# Shaping a minibinder for guanylate kinase

A tryptophan on a target helix, with its broad aromatic ring, is the landmark of this site on guanylate kinase from Negativicutes. The site continues across a strand, another helix and a proline-rich tail.

Target sequence: MNKVYALIGPPAAGKTTIQKELVKYGIPDILSHTTRKPREGEQHGVHYYFVSKEEFQKTEIIERVEYSGSVYGLSKAEVLDKVNRHPVSTVAVDTQGFIQLKKLLANRVESIFIMVDYDTVISRLLDRGDDNGLINRRLEYANSSGEFNNWQTADYVVKNTCCLDIAVRQILAIVGKLTPPPN

Starting minibinder, 90 residues: MRELIRLLLKKIARFFFAVAKQMEGGEEARRKLEEIMEKLKDPNISNEELKKAVEELDEIMHKYLPKYLSPDEQEFFSKEIFIQIRKDLN

Predicted structure:
Amino acid sequence: MNKVYALIGPPAAGKTTIQKELVKYGIPDILSHTTRKPREGEQHGVHYYFVSKEEFQKTEIIERVEYSGSVYGLSKAEVLDKVNRHPVSTVAVDTQGFIQLKKLLANRVESIFIMVDYDTVISRLLDRGDDNGLINRRLEYANSSGEFNNWQTADYVVKNTCCLDIAVRQILAIVGKLTPPPN
Amino acid sequence: MRELIRLLLKKIARFFFAVAKQMEGGEEARRKLEEIMEKLKDPNISNEELKKAVEELDEIMHKYLPKYLSPDEQEFFSKEIFIQIRKDLN
């Protein structure tokens, strides 16, 4: 049975970075559509499907999120294409997105909470160049929506407060693709 | 606080079980982890049994999982996870 692993957790937990590393192991990511323009270094079909508002309206979206003035949507067709074609795939969503995925996929989706603390989130957002006002708004939203505490109901927890490769290897273990460390 | 620790220890045991499941010869580690997970199902588990579960998980990691978890990965669990849980139980 093919499985989707939903990465959940607060902002700057490393969900997208982890997904990109997992692609190197043959684990594709399920990409969202968005109406915002690409940021520096982002590419269509790699980070998101960057689409017009008209294109977004024509797409069957199973979960929609509005965030900082931008709209993001998880396409039913993209989810079904990936789960039908790949033994393991990942998607980054919030808790509501996971609930919608569970309705669609039932036992074919499990959640992995990427656990970080407040200090790690602040540090990563500052390193990314976010200003203090944006950081404060992100943290306030994350707190009020329970994003730091949703780990209690997740199927798995991975703590990403140290090293990317350690977090990636924990996920490889969860999905059944772990190998011994290289010599 | 105790309930959160119980739930976190269940997640750690489940993760170690996933590691052991992929190992040849992981049967003994899996059996020990199943026993720990069963004890952790009880929301009324004593603080003493929680402390015991932490030490058992730490031992299982070092004894049975070192073929698949590097020394750096084992140190990560010890420093980032088990140290904090031990502090919170006291």
């Amino acid at each position: 049975m093919n499985k989707v692993y939903a990465l959940i957790g607060p902002p700057a937990a490393g969900k997208t970075t982890i997904q990109k590393e997992l692609v190197k192991y043959g684990i594709p990511d399920i990409l969202s559509h968005t109406t915002r323009k690409p940021r520096e270094g982002e590419q269509h079909g790699v980070h998101y499907y960057f689409v017009s508002k008209e294109e977004f309206q024509k797409t069957e979206i199973i979960e929609r999120v509005e965030y900082s003035g931008s709209v993001y949507g998880l396409s039913k067709a993209e989810v079904l294409d990936k789960v039908n074609r790949h033994p393991v795939s990942t998607v980054a969503v919030d808790t509501q997105g996971f609930i919608q995925l569970k309705k669609l996929l039932a036992n074919r989706v499990e959640s992995i909470f990427i656990m970080v603390d407040y200090d790690t989130v602040i540090s990563r957002l500052l390193d990314r160049g976010d200003d203090n006002g944006l950081i404060n708004r992100r943290l306030e939203y994350a707190n009020s929506s329970g994003e730091f505490n949703n780990w209690q109901t997740a199927d798995y927890v991975v703590k990403n407060t140290c090293c990317l490769d350690i977090a990636v290897r924990q996920i490889l273990a969860i999905v059944g693709k772990l190998t011994p460390p290289p010599n | 606080m105790r309930e959160l620790i119980r739930l976190l220890l269940k997640k750690i045991a489940r993760f170690f079980f996933a590691v052991a499941k992929q190992m040849e010869g992981g049967e003994e580690a899996r059996r020990k982890l199943e026993e720990i997970m069963e004890k952790l199902k009880d929301p009324n588990i004593s603080n003493e049994e929680l402390k015991k579960a932490v030490e058992e998980l730490d031992e299982i990691m070092h004894k049975y999982l070192p073929k698949y978890l590097s020394p750096d990965e084992q140190e990560f669990f010890s420093k980032e996870i088990f140290i904090q849980i031990r502090k919170d139980l006291n």

The binder's helix 1 lays Leu4, Leu7 and Leu8 against that tryptophan, Trp151, and extends to the target's Leu178. A binder loop meets the tail, while helix 4 faces the target's Lys159, Ile166 and Arg169. Throughout, residues numbered above 100 belong to the target and the rest to the binder. Every structure, gain, loss and neutral result here is estimated by computation, not measured.

## 1. E3D and D72E

Glu3 in helix 1 has no lasting target contact, and Asp72 in helix 4 only grazes Ile166. Together, the mutations are predicted to strengthen binding, and this variant becomes the working design. Both charges are retained and the contacts stay the same, leaving the gain unexplained.

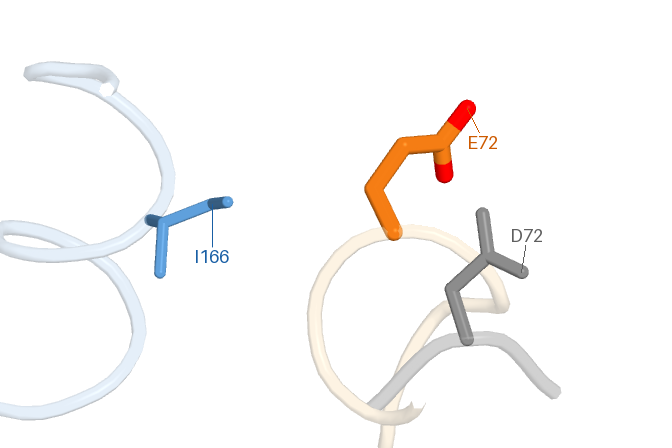
D72E is shown with the old side chain in gray, the new one in orange and the target's Ile166 in blue. Dashes in these pictures mark polar contacts in a single prediction; the text goes by what most predictions agree on, which may be fewer bonds.

## 2. Q84H

Gln84, in helix 4, has no regular partner on the target. Predicted binding is essentially unchanged, so glutamine stays. Histidine finds no partner either, and a new hydrogen bond from Arg14 to Tyr156 brings no evident benefit.

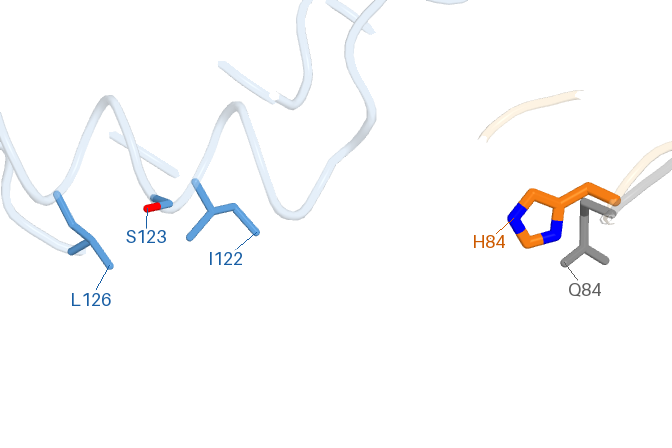
Q84H is shown with the target's Ile122, Ser123 and Leu126.

## 3. R14M and E80K

Arg14 in helix 1 forms salt bridges with Glu110 and Asp155, hydrogen-bonds to the Asp155 backbone and rests on Tyr156. Glu80 in helix 4 brushes Thr161 and Cys162. The pair is predicted to be deleterious and is dropped.

Met14 keeps only the Tyr156 contact, Lys80 has no stable partner, and Lys11 loses its bond to the Gln152 backbone. Either the lost polar interactions or the charge reversal at position 80 could be responsible.

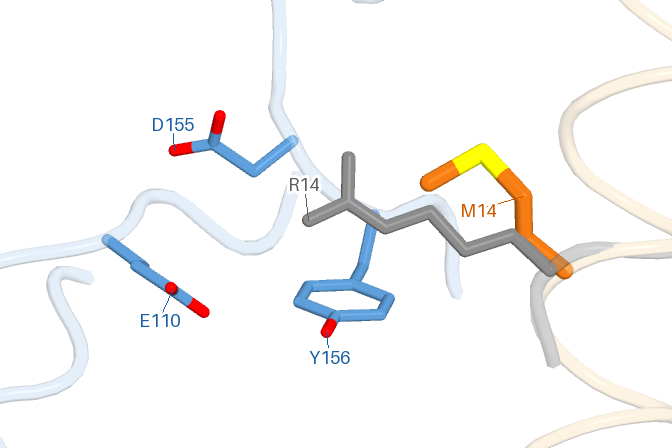
R14M appears with the target's Glu110, Asp155 and Tyr156.

## 4. Y68V

The loop residue Tyr68 lies against Leu178 and Pro180, and its backbone hydrogen-bonds to Arg169. The mutation is predicted to be neutral, and tyrosine is retained. Valine gives up the packing but keeps the backbone bond, suggesting that the ring contributes little here. Glu72 also ends up near the like-charged Asp165.

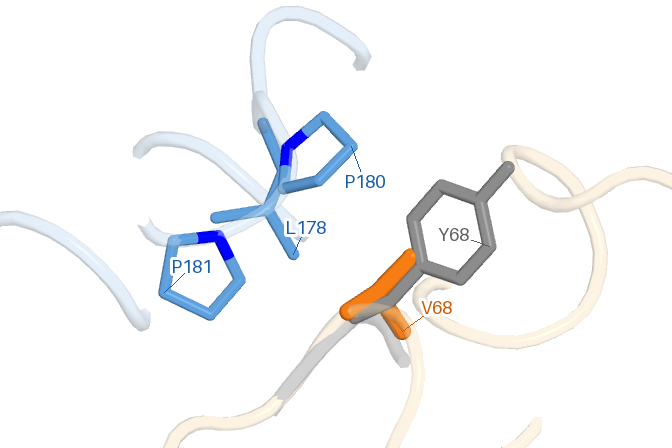
Y68V is drawn with the target's Leu178, Pro180 and Pro181.

## 5. L8V and E80Q

Leu8 in helix 1 sits against Trp151, while Glu80 skims Thr161 and Cys162. Predicted affinity is lower, and neither mutation is kept.

Val8 still meets Trp151 and Gln80 grazes Ile122. Elsewhere, Gln84 gains Leu126 and Phe76 loses Ile166. A shorter, β-branched valine may suit the helix and the tryptophan less well, but removing the charge at position 80 may also matter.

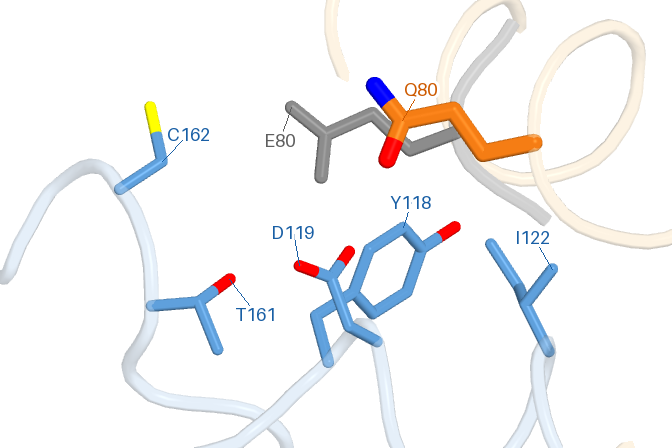
E80Q is shown with the target's Tyr118, Asp119, Ile122, Thr161 and Cys162.

## 6. K11R and Y68Q

Lys11 in helix 1 hydrogen-bonds to the backbone of Gln152 and Ala154 and leans on Val157. Tyr68 covers Leu178 and Pro180. This variant is far inferior by the score and is discarded.

Arg11 preserves the lysine's contacts and adds Tyr156, but Arg14 loses its salt bridges. Gln68 keeps only the backbone bond to Arg169. Since valine is tolerated at 68, suspicion falls on the bulkier Arg11 disturbing its neighbor, although a polar glutamine could carry its own cost.

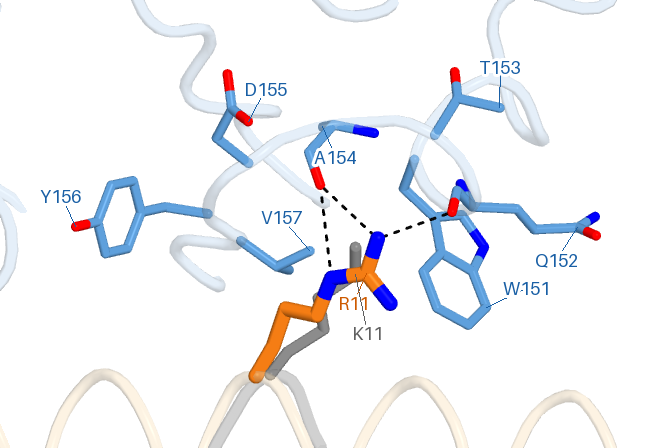
K11R appears with the target segment from Trp151 to Val157.

## 7. M1N

Met1, at the binder's amino terminus, makes no sustained contact. Predicted binding is about the same, and the working design stands. Asparagine is equally unengaged, which probably explains the indifference.

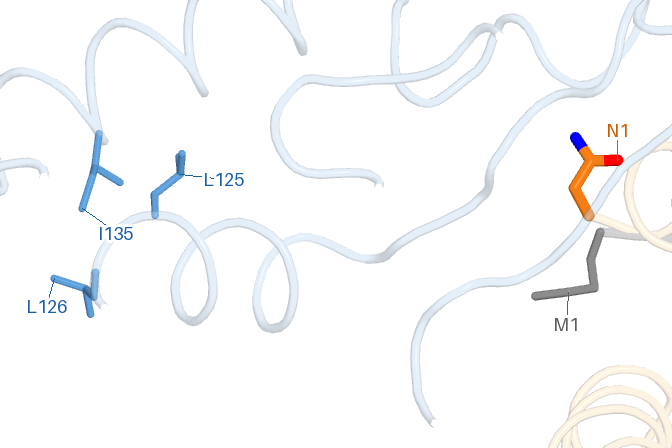
M1N is drawn with the target's Leu125, Leu126 and Ile135.

## 8. L7Y and D88F

Leu7 in helix 1 nestles against Trp151 and Gln152, whereas Asp88 in helix 4 has no steady partner. The mutations are predicted to weaken binding greatly and are rejected.

Tyr7 makes only glancing contact with Trp151 and Gln152, and Phe88 does not engage the target. Tyrosine may be too large for the space leucine fills, though harm from the new hydrophobic ring at 88 cannot be excluded.

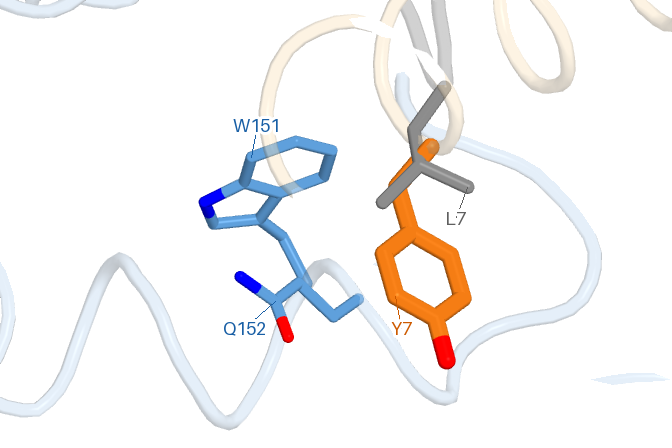
L7Y is shown with the target's Trp151 and Gln152.

## 9. F15L

Phe15 in helix 1 presses on Gln170, Ala173 and Ile174 of a target helix. Predicted affinity is much higher, and F15L joins the working design.

Leucine keeps Gln170 and Ile174. Meanwhile Tyr68 reaches Thr179, Phe77 meets Gln170, and the Glu80 backbone bonds to Lys159, although Arg14 loses its salt bridge to Asp155. A smaller hydrophobic side chain plausibly lets the surrounding surfaces settle closer together.

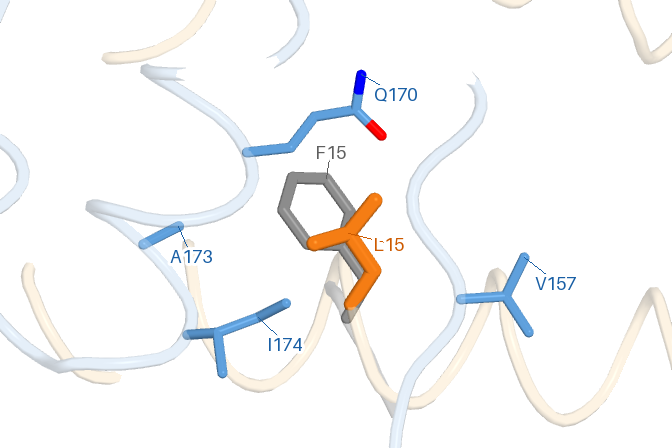
F15L appears with the target's Val157, Gln170, Ala173 and Ile174.

## 10. E73M

Glu73 in helix 4 lies along Ile166 and Arg169, forming a salt bridge with the arginine. Predicted binding is sharply reduced, so glutamate stays.

Methionine touches both residues and adds Gln170, but cannot pair with a charge. Gln22 and Tyr68 also lose Leu178, and Gln22 its bond to Lys177. Extra packing apparently cannot replace the salt bridge.

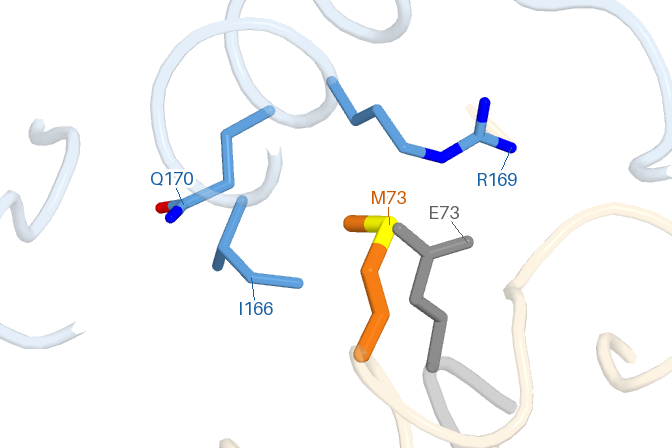
E73M is drawn with the target's Ile166, Arg169 and Gln170.

## 11. E80P

Glu80 now hydrogen-bonds through its backbone to Lys159. The variant is inferior by the score and is set aside. Pro80 has no lasting target contact. Proline lacks an amide hydrogen and may distort helix 4, and the lost charge may contribute too.

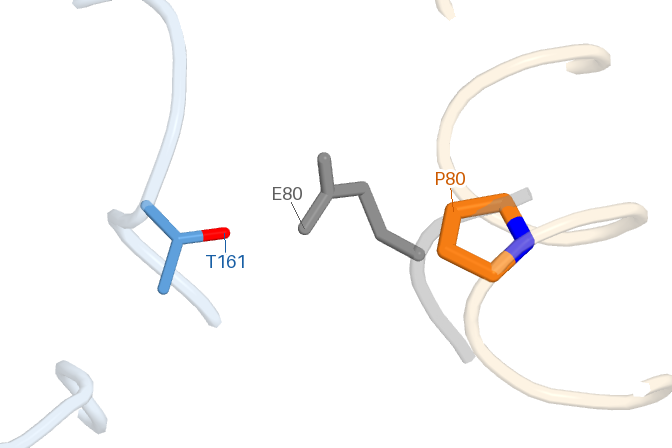
E80P is shown with the target's Thr161.

## 12. R14Q and Q22M

Arg14 bonds to the Asp155 backbone and rests on Tyr156. Farther along helix 1, Gln22 bonds to the backbone of Ala173 and Lys177 and touches Gly176 and Leu178. The combination is predicted to be neutral and is not adopted.

Gln14 merely brushes Asp155, Met22 keeps only Gly176, and Lys11 loses its bond to Gln152. New packing of Ala18 on Ala173 may compensate, but the contacts do not fully explain this tolerance.

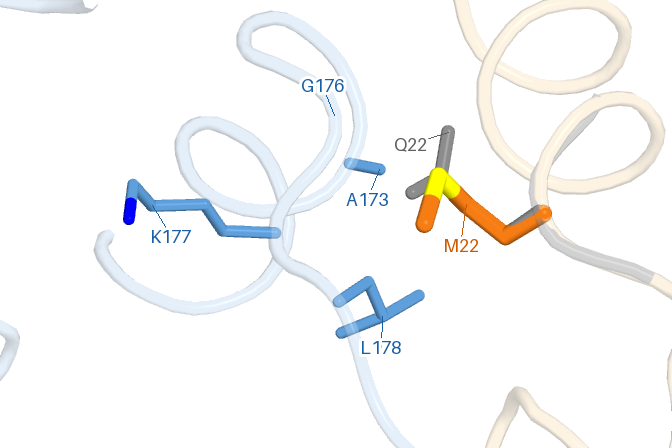
Q22M appears with the target's Ala173, Gly176, Lys177 and Leu178.

## 13. F76Y and F77L

In helix 4, Phe76 fits against Lys159, Cys162 and Ile166, and Phe77 against Gln170. These mutations are predicted to be strongly deleterious, so both phenylalanines remain.

Tyr76 holds only Lys159, Leu77 disengages, and Ile81 loses Lys159. The added hydroxyl may suit the nonpolar Cys162 and Ile166 poorly, or leucine may lack the necessary reach. The two effects cannot be separated.

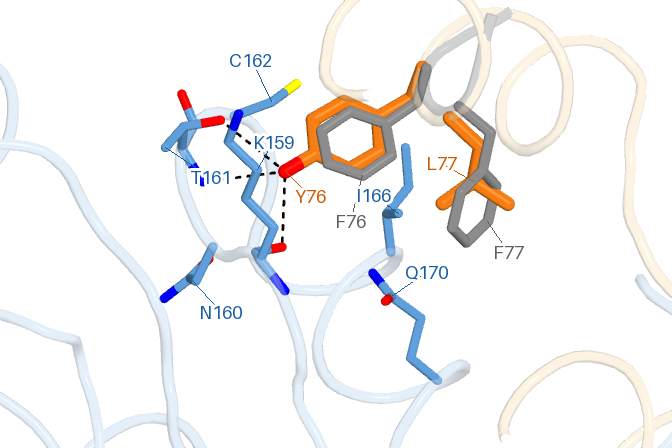
F76Y and F77L are drawn with the target's Lys159, Asn160, Thr161, Cys162, Ile166 and Gln170.

## 14. Q22N and K67E

Gln22 hydrogen-bonds to the backbone of Ala173 and Lys177, while Lys67 in the loop skims Pro180 and Pro181. Predicted binding is improved, and both mutations enter the working design.

Asn22 keeps those bonds and adds the Leu178 backbone, while Glu67 remains peripheral. Ala18 now meets Ile174 and Val19 meets Ala173, though Glu80 loses its bond to Lys159. The shorter amide may draw helix 1 closer, but neither mutation is tested alone.

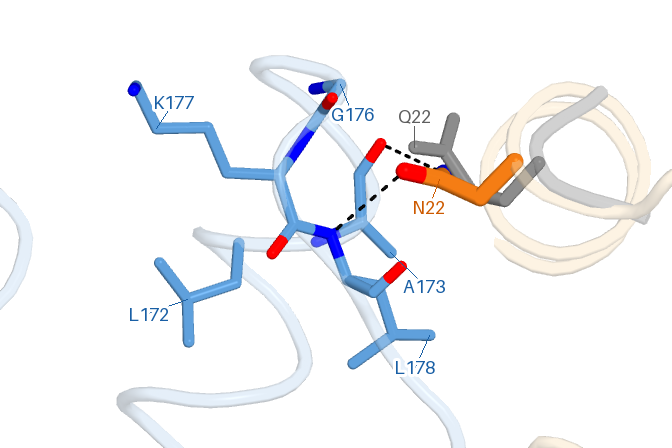
Q22N is shown with the target's Leu172, Ala173, Gly176, Lys177 and Leu178.

## 15. E72T

Glu72 makes only light contact with Ile166. Predicted affinity hardly changes, and glutamate is kept. Threonine touches Ile166 just as lightly, consistent with a position at the interface's rim.

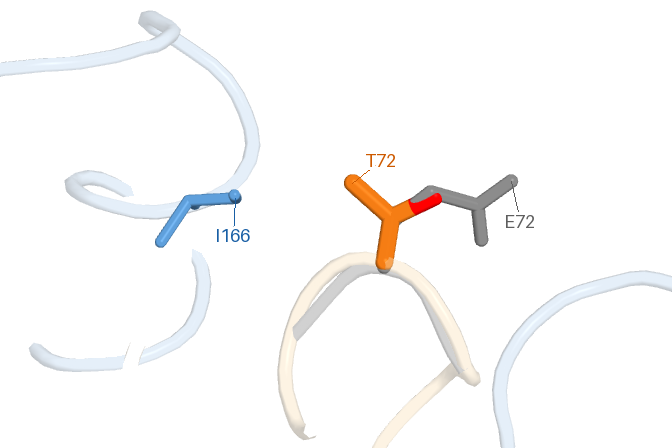
E72T appears with the target's Ile166.

## What this target wants

The best design is variant 14, which carries E3D, F15L, Q22N, K67E and D72E. It is far superior to the start by the score, and its interface is predicted with confidence.

Final sequence: MRDLIRLLLKKIARLFFAVAKNMEGGEEARRKLEEIMEKLKDPNISNEELKKAVEELDEIMHKYLPEYLSPEEQEFFSKEIFIQIRKDLN

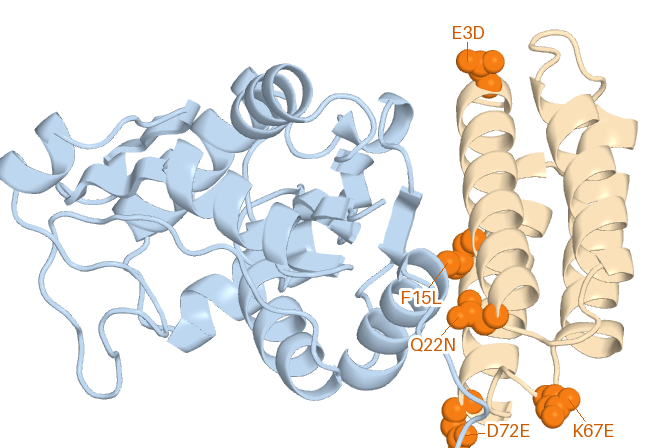
The final complex is shown with the target in pale blue, the binder in pale orange and the side chains that differ from the start as orange spheres.

Along binder helix 1, the predictions favor keeping leucines at 4, 7 and 8 around the target's Trp151, and lysine at 11 to bond with the target backbone, although none of these is varied alone. The clearest gain comes from leucine rather than phenylalanine at 15, against Gln170 and Ile174. Asparagine at 22, bonding to the backbone where the tail begins, is favored in company with Glu67. Arg14 and the Tyr68 ring appear more negotiable.

On helix 4, the predictions favor glutamate at 73 opposite the target's Arg169, and the phenylalanine pair at 76 and 77. They argue against trading that salt bridge for hydrophobic packing and against proline at 80, where every variant lacking glutamate fares worse. More tentatively, since the evidence comes from paired mutations, they disfavor larger side chains at 7 and 11 and a smaller one at 8.